Scientist: The target is an Lrp/AsnC ligand binding domain-containing protein from Lentibacter, possibly just one domain of it: MSDCVFVQLRCKPGTTYKVAEALVMKELHSELYSTSGEWDLLLKVYVPKGEDIGKFINDQLLDVVDIERSLTTLTFKVF

The starting antibody Fv is: VH: EVQLVESGAEVKKPGSSVKVSCKASGGNFRDDQITWVRQAPGQGLEWVGGFIIFFGRTNYAQKFQGRVTITADESTSTAYMELTSLTSEDTAVYYCARSSIHRLRKIDPWGQGTLVTVSS VL: DIQLTQSPSSLSASVGDRVTITCQASQDIIPFLNWYQQKPGKAPNLLIYDASSLQTGVPSRFRGSGSGTDFTFTISSLQPEDIATYYCQQALRYPWTFGQGTRLEIK

The predicted pose of the binder on its target:
């Protein structure tokens, strides 16, 4: 089974939709949401079996401009 | 909920063009991707292309590149697929289908299909 | 382009049987495989997305599993209304592609 993780992104002010468009064109996520509060975007990402989760996510985000911070949350049990 | 209604069947001559419409209701059209899939008689399903309305981005299968144009009119919540230089090999039912921008890979619902017949 | 091969191409089964259809991808598609049911003269109907997620309103007798290159679709107890052609479809990347279909008939 592929691993499912959640990634939250904080974007530079005024760039959230530009970042969202870049992510859509990379075809990285299964789901993408604009969110309120501390974070601007929430992604659901499936990581290919056998990949290093941290490396996979970092490599995918490396060329996306205007991301200030990211937080990857691993999941344990899906209900 | 969200419904897609396509335009009526068409009979076309080789070398002509067809423009199929897909009217969406019951949702937020700007937040949709409209995808076109065709099915020749007795055959399987073939992806033609799609249009992510919020970002104005199109993708076309290489086979149709240069002959297909997919557009949308937000004021009428209607997407269009125009296919030019028709041959008998383009005879098929053309379906539109929808996904939401937050989950592009979940393709539901589908239109009822538009039969396009290309004959001399 | 990512090729999908379904097995079998057709099958007949009795009401109440467990039915299994497989789909093999030419490269790793993670879980981005959808399953559709198509009845004659009708549009495809989404049953399962992302390999195993059941679409709202779809009966629980339908199930999907797998990831990577090998995927399985199962009907736990076949019903008369399940006569249809079933298609797998990859949605990892464009162009999205479909399996050749599996025609299911009732004995």
């Amino acid at each position: 089974m592929s691993d499912c993780v959640f990634v939250q992104l904080r974007c530079k002010p005024g760039t959230t939709y530009k970042v969202a468009e870049a992510l859509v064109m990379k075809e990285l996520h299964s789901e993408l949401y604009s969110t309120s509060g501390e974070w601007d975007l929430l992604l659901k990402v499936y990581v290919p079996k056998g990949e290093d989760i941290g490396k996979f996510i970092n490599d995918q985000l490396l060329d996306v401009v205007d991301i200030e911070r990211s937080l990857t949350t691993l999941t344990f049990k899906v209900f | 909920e969200v419904q897609l209604v396509e335009s009526g069947a068409e009979v076309k001559k080789p070398g002509s063009s067809v423009k199929v419409s897909c009217k969406a209701s019951g949702g937020n059209f700007r937040d949709d991707q409209i995808t076109w899939v065709r099915q020749a008689p007795g055959q399987g399903l073939e992806w033609v292309g799609g249009f992510i309305i919020f970002f104005g981005r199109t993708n076309y299968a290489q086979k149709f590149q240069g002959r297909v144009t997919i557009t949308a009119d937000e004021s009428t919540s209607t997407a269009y697929m125009e296919l030019t230089s028709l041959t008998s090999e383009d005879t098929a039912v053309y379906y539109c289908a929808r996904s939401s921008i937050h989950r592009l890979r979940k393709i539901d619902p589908w239109g009822q299909g538009t039969l396009v017949t290309v004959s001399s | 382009d990512i090729q999908l091969t379904q097995s079998p191409s057709s099958l007949s089964a009795s009401v109440g049987d467990r039915v299994t259809i497989t789909c093999q991808a030419s490269q790793d598609i993670i879980p981005f495989l959808n399953w559709y049911q198509q009845k004659p003269g009708k549009a495809p109907n989404l049953l399962i997305y992302d390999a195993s997620s059941l679409q709202t309103g779809v009966p629980s007798r339908f199930r999907g599993s797998g990831s990577g290159t090998d995927f399985t679709f199962t009907i736990s107890s076949l019903q008369p209304e399940d006569i249809a052609t079933y298609y797998c479809q990859q949605a990892l990347r464009y162009p999205w592609t479909f399996g050749q279909g599996t025609r299911l008939e009732i004995k």

How does it sit?

Colleague: All structures and outcomes here are computed, with no experimental confirmation. Numbering is sequential along each chain, and residues without a VH or VL label are the target's.

CDR-H2 lies against a target helix: VH Phe54 meets Tyr17, VH Phe55 covers Ala20, Glu21 and Val24, and VH Arg57 salt-bridges Glu21 while touching Met25. In CDR-H3, VH His102 pairs backbones with strand residue Leu32 and leans on Tyr33, VH Arg103 salt-bridges Glu31, and VH Arg105 hydrogen-bonds to the loop backbone at Glu27 and His29. VL Ile30, VL Pro31 and VL Phe32 gather around Tyr46, and VL Tyr94 rests on Glu27. This design is our first reference.

Scientist: What does VH R105E do?

Colleague: Predicted binding is sharply reduced. Arginine donates hydrogen bonds to the Glu27 and His29 backbone, whereas the glutamate variant cannot be placed reliably. Glutamate cannot donate those bonds, and nearby Glu27 probably repels it.

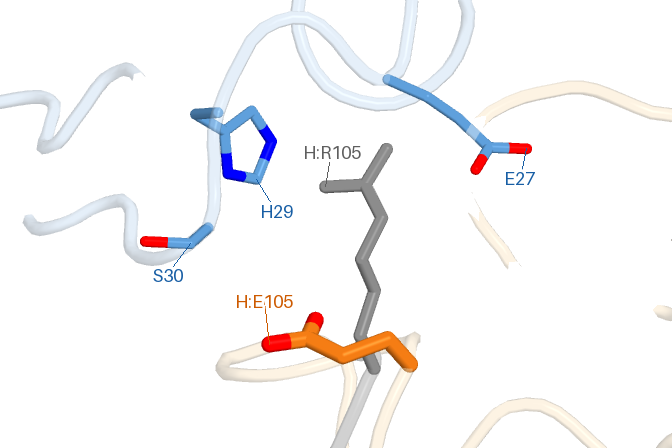
VH R105E beside Glu27, His29 and Ser30, with the old side chain gray, the new one orange and target residues blue. Each close-up shows one of several predicted models, with close polar atoms joined by dashes; the description keeps to bonds found in a majority of the models.

Scientist: And VL R93Y, in CDR-L3?

Colleague: It underperforms in silico. Arginine only grazes Glu27, and tyrosine finds no lasting contact. VH Arg105 and VL Tyr94 gain interactions with Glu27, but these apparently cannot make up for losing a positive charge near that acid.

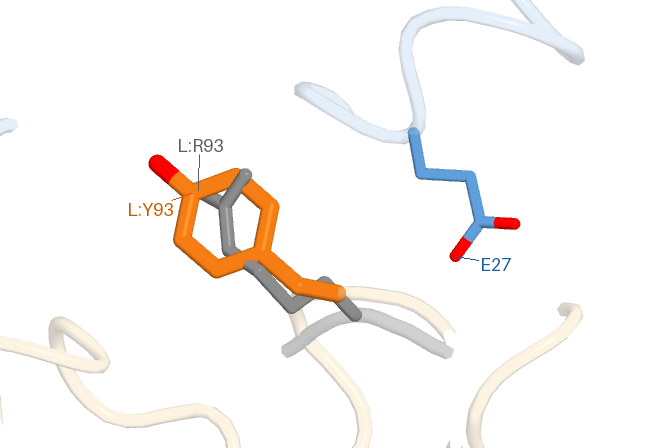
VL R93Y with the target's Glu27.

Scientist: What about VH R57Y?

Colleague: Predicted binding is essentially unchanged. Tyrosine gives up the Glu21 salt bridge but stays against Met25. VH Leu104 takes over from VH Phe55 at Val24, and VH His102 gains a hydrogen bond to the Leu32 backbone. The salt bridge looks dispensable here, but we keep the reference.

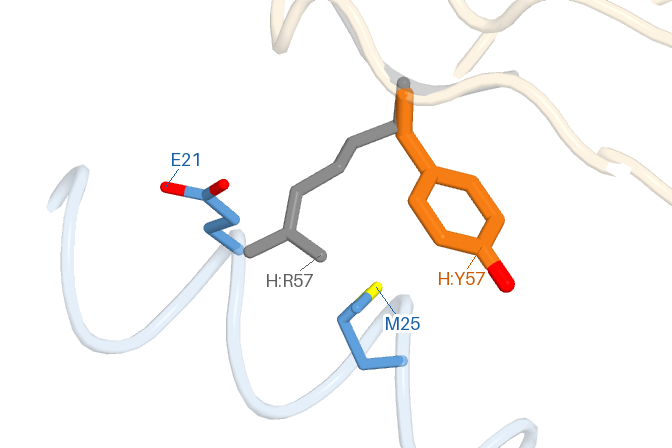
VH R57Y with Glu21 and Met25.

Scientist: And VH R57G at the same position?

Colleague: That variant underperforms in silico. The salt bridge goes again, and glycine hardly reaches Met25. New CDR-H3 interactions with His29 and Glu27 do not compensate. Since tyrosine is tolerated, covering Met25 may matter more than charge.

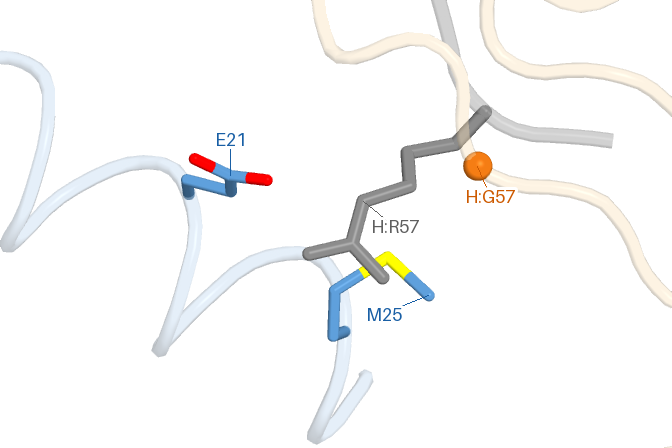
VH R57G with Glu21 and Met25.

Scientist: How does VH R105K fare?

Colleague: Predicted binding is improved, making this the new reference. Lysine keeps the hydrogen bond to the Glu27 backbone and drops the one to His29, while VH Arg57 settles against Glu21 and VH Leu104 against Val24. A slimmer positive group may suit the loop while letting its neighbours fit more closely.

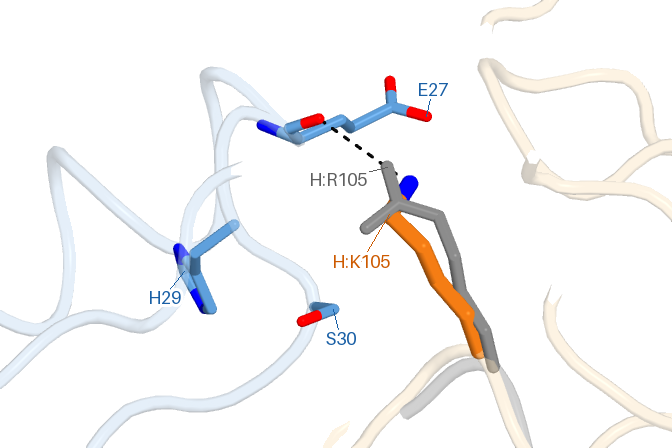
VH R105K with Glu27, His29 and Ser30.

Scientist: What happens with VH F55Q?

Colleague: It underperforms badly in silico. The ring's coverage of Ala20, Glu21 and Val24 gives way to a hydrogen bond with the Glu21 backbone and contact with Met25. The pose shifts: VH Phe54 leaves Tyr17, and VH Arg30 replaces VH Arg57 as the salt-bridge partner of Glu21. The ring probably anchors CDR-H2 in a way a polar amide cannot.

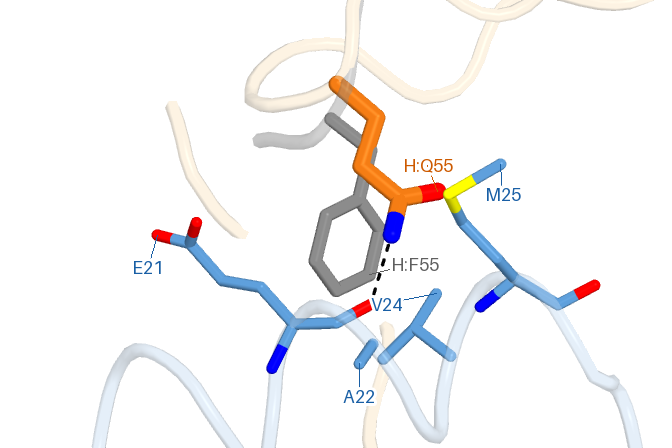
VH F55Q with Glu21, Ala22, Val24 and Met25, the old binder laid onto the new pose.

Scientist: What about VH H102E + VL I30F?

Colleague: Together they reduce predicted binding. Glutamate retains histidine's backbone pairing with Leu32 and its contact with Tyr33. Phenylalanine keeps isoleucine's contact with Pro48 but trades Tyr46 for the target's Phe56. Either that trade or the added negative charge near Glu31 could be responsible.

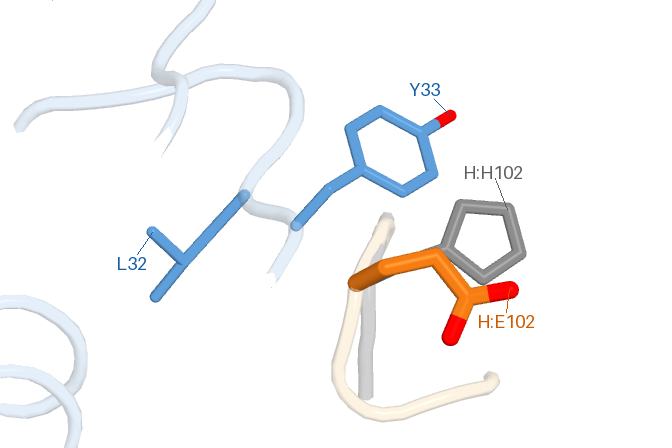
VH H102E with Leu32 and Tyr33.

Scientist: And VL Y94F?

Colleague: Predicted binding holds level, so the reference stays. Both residues lie against Glu27 and hydrogen-bond to it through their own backbone, which suggests the tyrosine hydroxyl adds little.

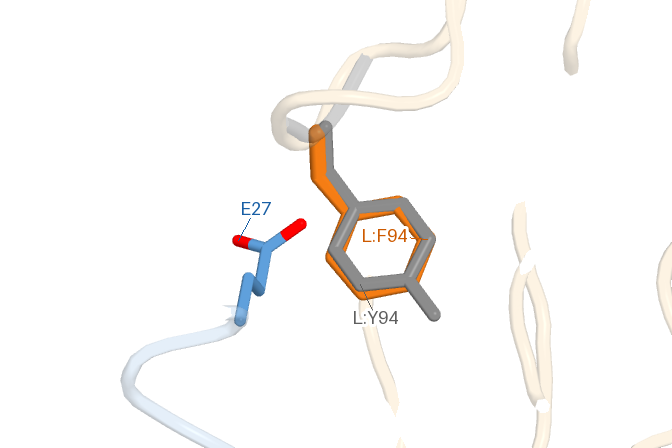
VL Y94F with Glu27.

Scientist: How about VH F55K + VH R103N?

Colleague: Predicted binding is greatly reduced. Lysine abandons the ring's helix patch for Met25. Asparagine loses arginine's salt bridge to Glu31, instead touching Ser30 and bonding to its backbone. The pose moves, again pulling VH Phe54 off Tyr17 and VH Arg57 off Glu21. That resembles VH F55Q, but the two mutations cannot be weighed separately.

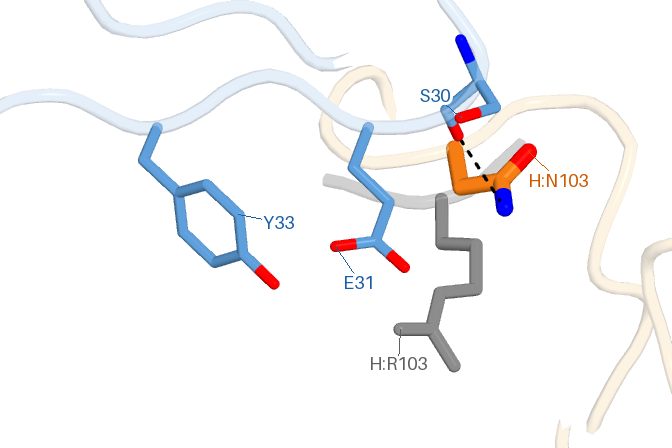
VH R103N with Ser30, Glu31 and Tyr33.

Scientist: What comes of VH L104P + VH K106I?

Colleague: The pair outperforms the reference in silico and replaces it. Leucine lies on Val24, whereas proline sits against His29, and VH Ile52 picks up Val24. Neither lysine nor isoleucine at VH 106 holds a stable target contact. Proline may stiffen CDR-H3 in a useful shape, but neither mutation can be credited alone.

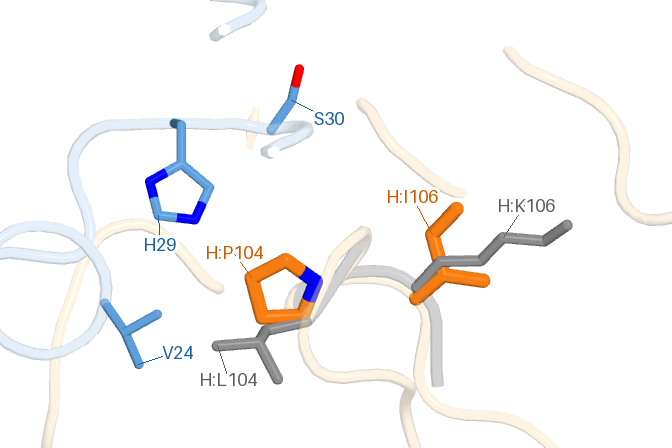
VH L104P + VH K106I with Val24, His29 and Ser30.

Scientist: And VH I52F, in CDR-H2?

Colleague: Predicted binding is reduced. Phenylalanine keeps isoleucine's Val24 contact and adds Met25, while VL Trp96 gains a hydrogen bond to Glu27. Those contacts do not explain the drop, though the larger ring may crowd its neighbours.

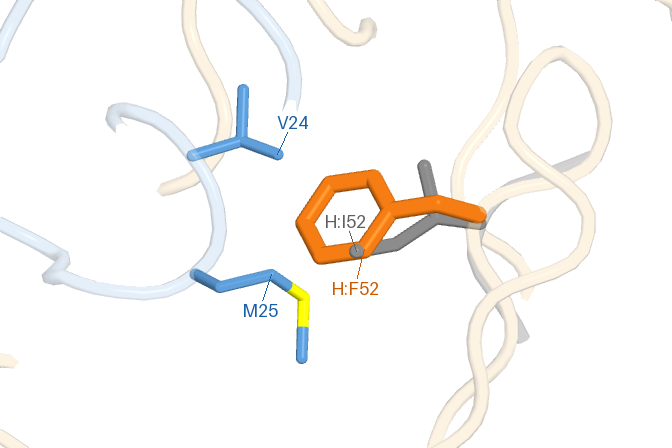
VH I52F with Val24 and Met25.

Scientist: What does VL R93E do?

Colleague: It underperforms in silico. Arginine's glancing contact with Glu27 disappears, and glutamate makes no persistent one. Both replacements here remove a positive charge, so longer-range attraction to Glu27 is a plausible reason to keep arginine.

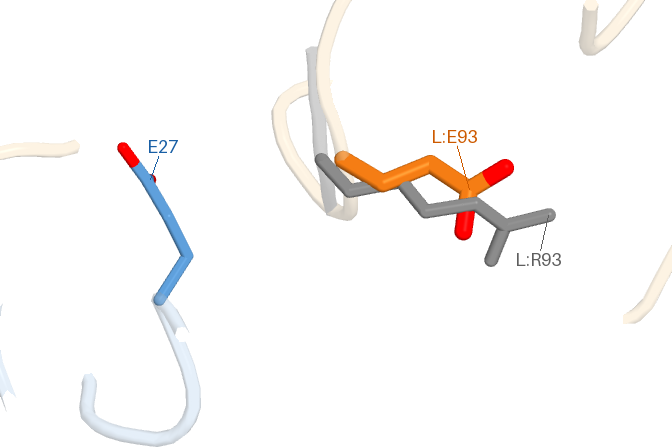
VL R93E with Glu27.

Scientist: And VL D28G, in CDR-L1?

Colleague: This reduces predicted binding. Aspartate just brushes Pro48, and glycine has no consistent contact. So small a change explains little, though glycine might loosen the loop that faces Tyr46.

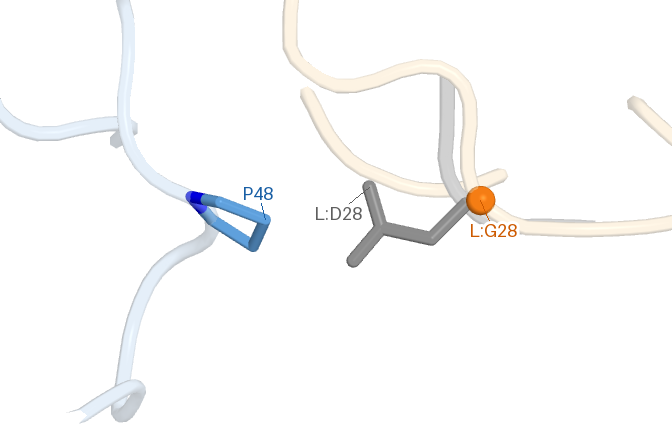
VL D28G with Pro48.

Scientist: How does VH F55L compare?

Colleague: Predicted binding is reduced by a wide margin. Leucine touches Glu21 and Met25 but misses Ala20 and Val24, which phenylalanine covers. VH Ile52 also loses Val24, VH Arg57 its salt bridge, and VH His102 its contact with Tyr33. Hydrophobicity alone seems insufficient, and the broad, flat ring probably matters.

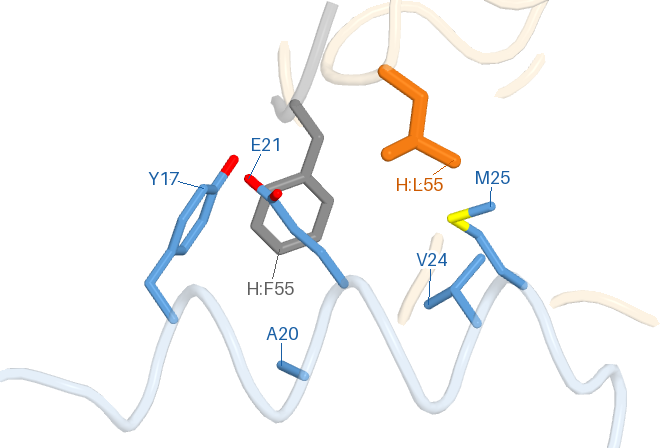
VH F55L with Tyr17, Ala20, Glu21, Val24 and Met25.

Scientist: What about VH R57Y + VH I101H?

Colleague: This variant heavily underperforms in silico. Tyrosine keeps Met25 and loses Glu21. Isoleucine skims Val24 and His29, histidine only His29. Meanwhile VH Ile52 leaves Val24, VH Pro104 leaves His29, and VH Lys105 loses its bond to the Glu27 backbone. VH R57Y alone is neutral, so suspicion falls on the histidine or the combination, although that comparison uses an earlier reference.

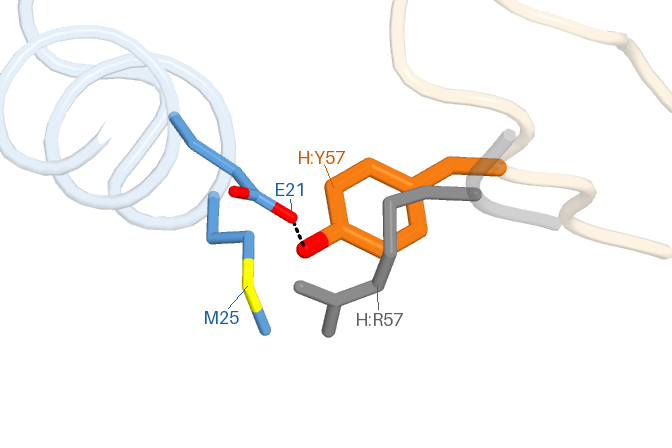
VH R57Y with Glu21 and Met25.

Scientist: And VL Y94T?

Colleague: Predicted binding is improved, and this variant becomes the reference. Threonine preserves tyrosine's backbone hydrogen bond and close contact with Glu27, then adds a side-chain hydrogen bond to it. Since phenylalanine changes nothing, the likely advantage is a hydroxyl held close to the backbone, within reach of Glu27.

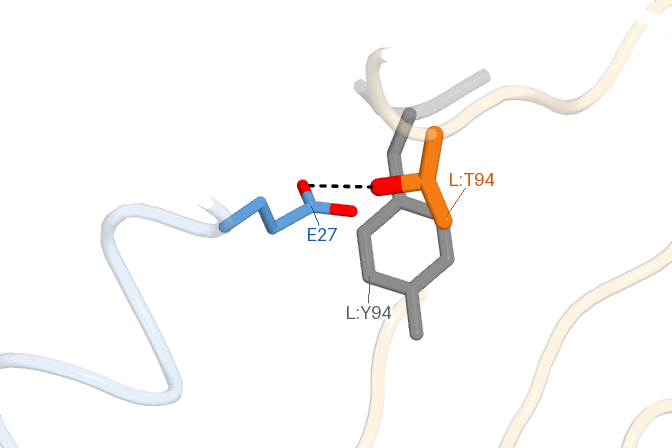
VL Y94T with Glu27.

Scientist: Which design is best overall?

Colleague: That one, carrying VH L104P + VH R105K + VH K106I + VL Y94T. It far outperforms the starting design in silico, and its interface is modelled with confidence. Its sequence is: VH: EVQLVESGAEVKKPGSSVKVSCKASGGNFRDDQITWVRQAPGQGLEWVGGFIIFFGRTNYAQKFQGRVTITADESTSTAYMELTSLTSEDTAVYYCARSSIHRPKIIDPWGQGTLVTVSS VL: DIQLTQSPSSLSASVGDRVTITCQASQDIIPFLNWYQQKPGKAPNLLIYDASSLQTGVPSRFRGSGSGTDFTFTISSLQPEDIATYYCQQALRTPWTFGQGTRLEIK

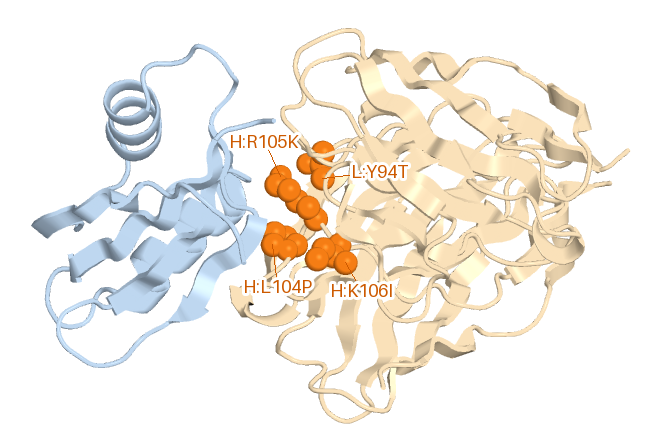
The final complex, with the target pale blue, the binder pale orange and side chains that differ from the start as orange spheres.

Scientist: So what does this target want from a binder?

Colleague: On the helix, the predictions favor phenylalanine at VH 55 over Ala20 and Glu21, with VH Phe54 on Tyr17. They favor isoleucine at VH 52, and probably VH 101, beside Val24, and a side chain at VH 57 large enough to cover Met25.

Around Glu27 they favor positive charges and well-placed hydrogen-bond donors: VH Lys105, VL Arg93 and VL Thr94. VH Pro104, against His29, is favored together with VH Ile106. The best design also retains VH His102 paired with Leu32, VH Arg103 against Glu31, and the hydrophobic CDR-L1 cluster on Tyr46, though no variant isolates their contributions.

The predictions argue against glutamate at VH 105 or VL 93, losing the ring at VH 55, adding one at VH 52, and glycine at VH 57 or VL 28.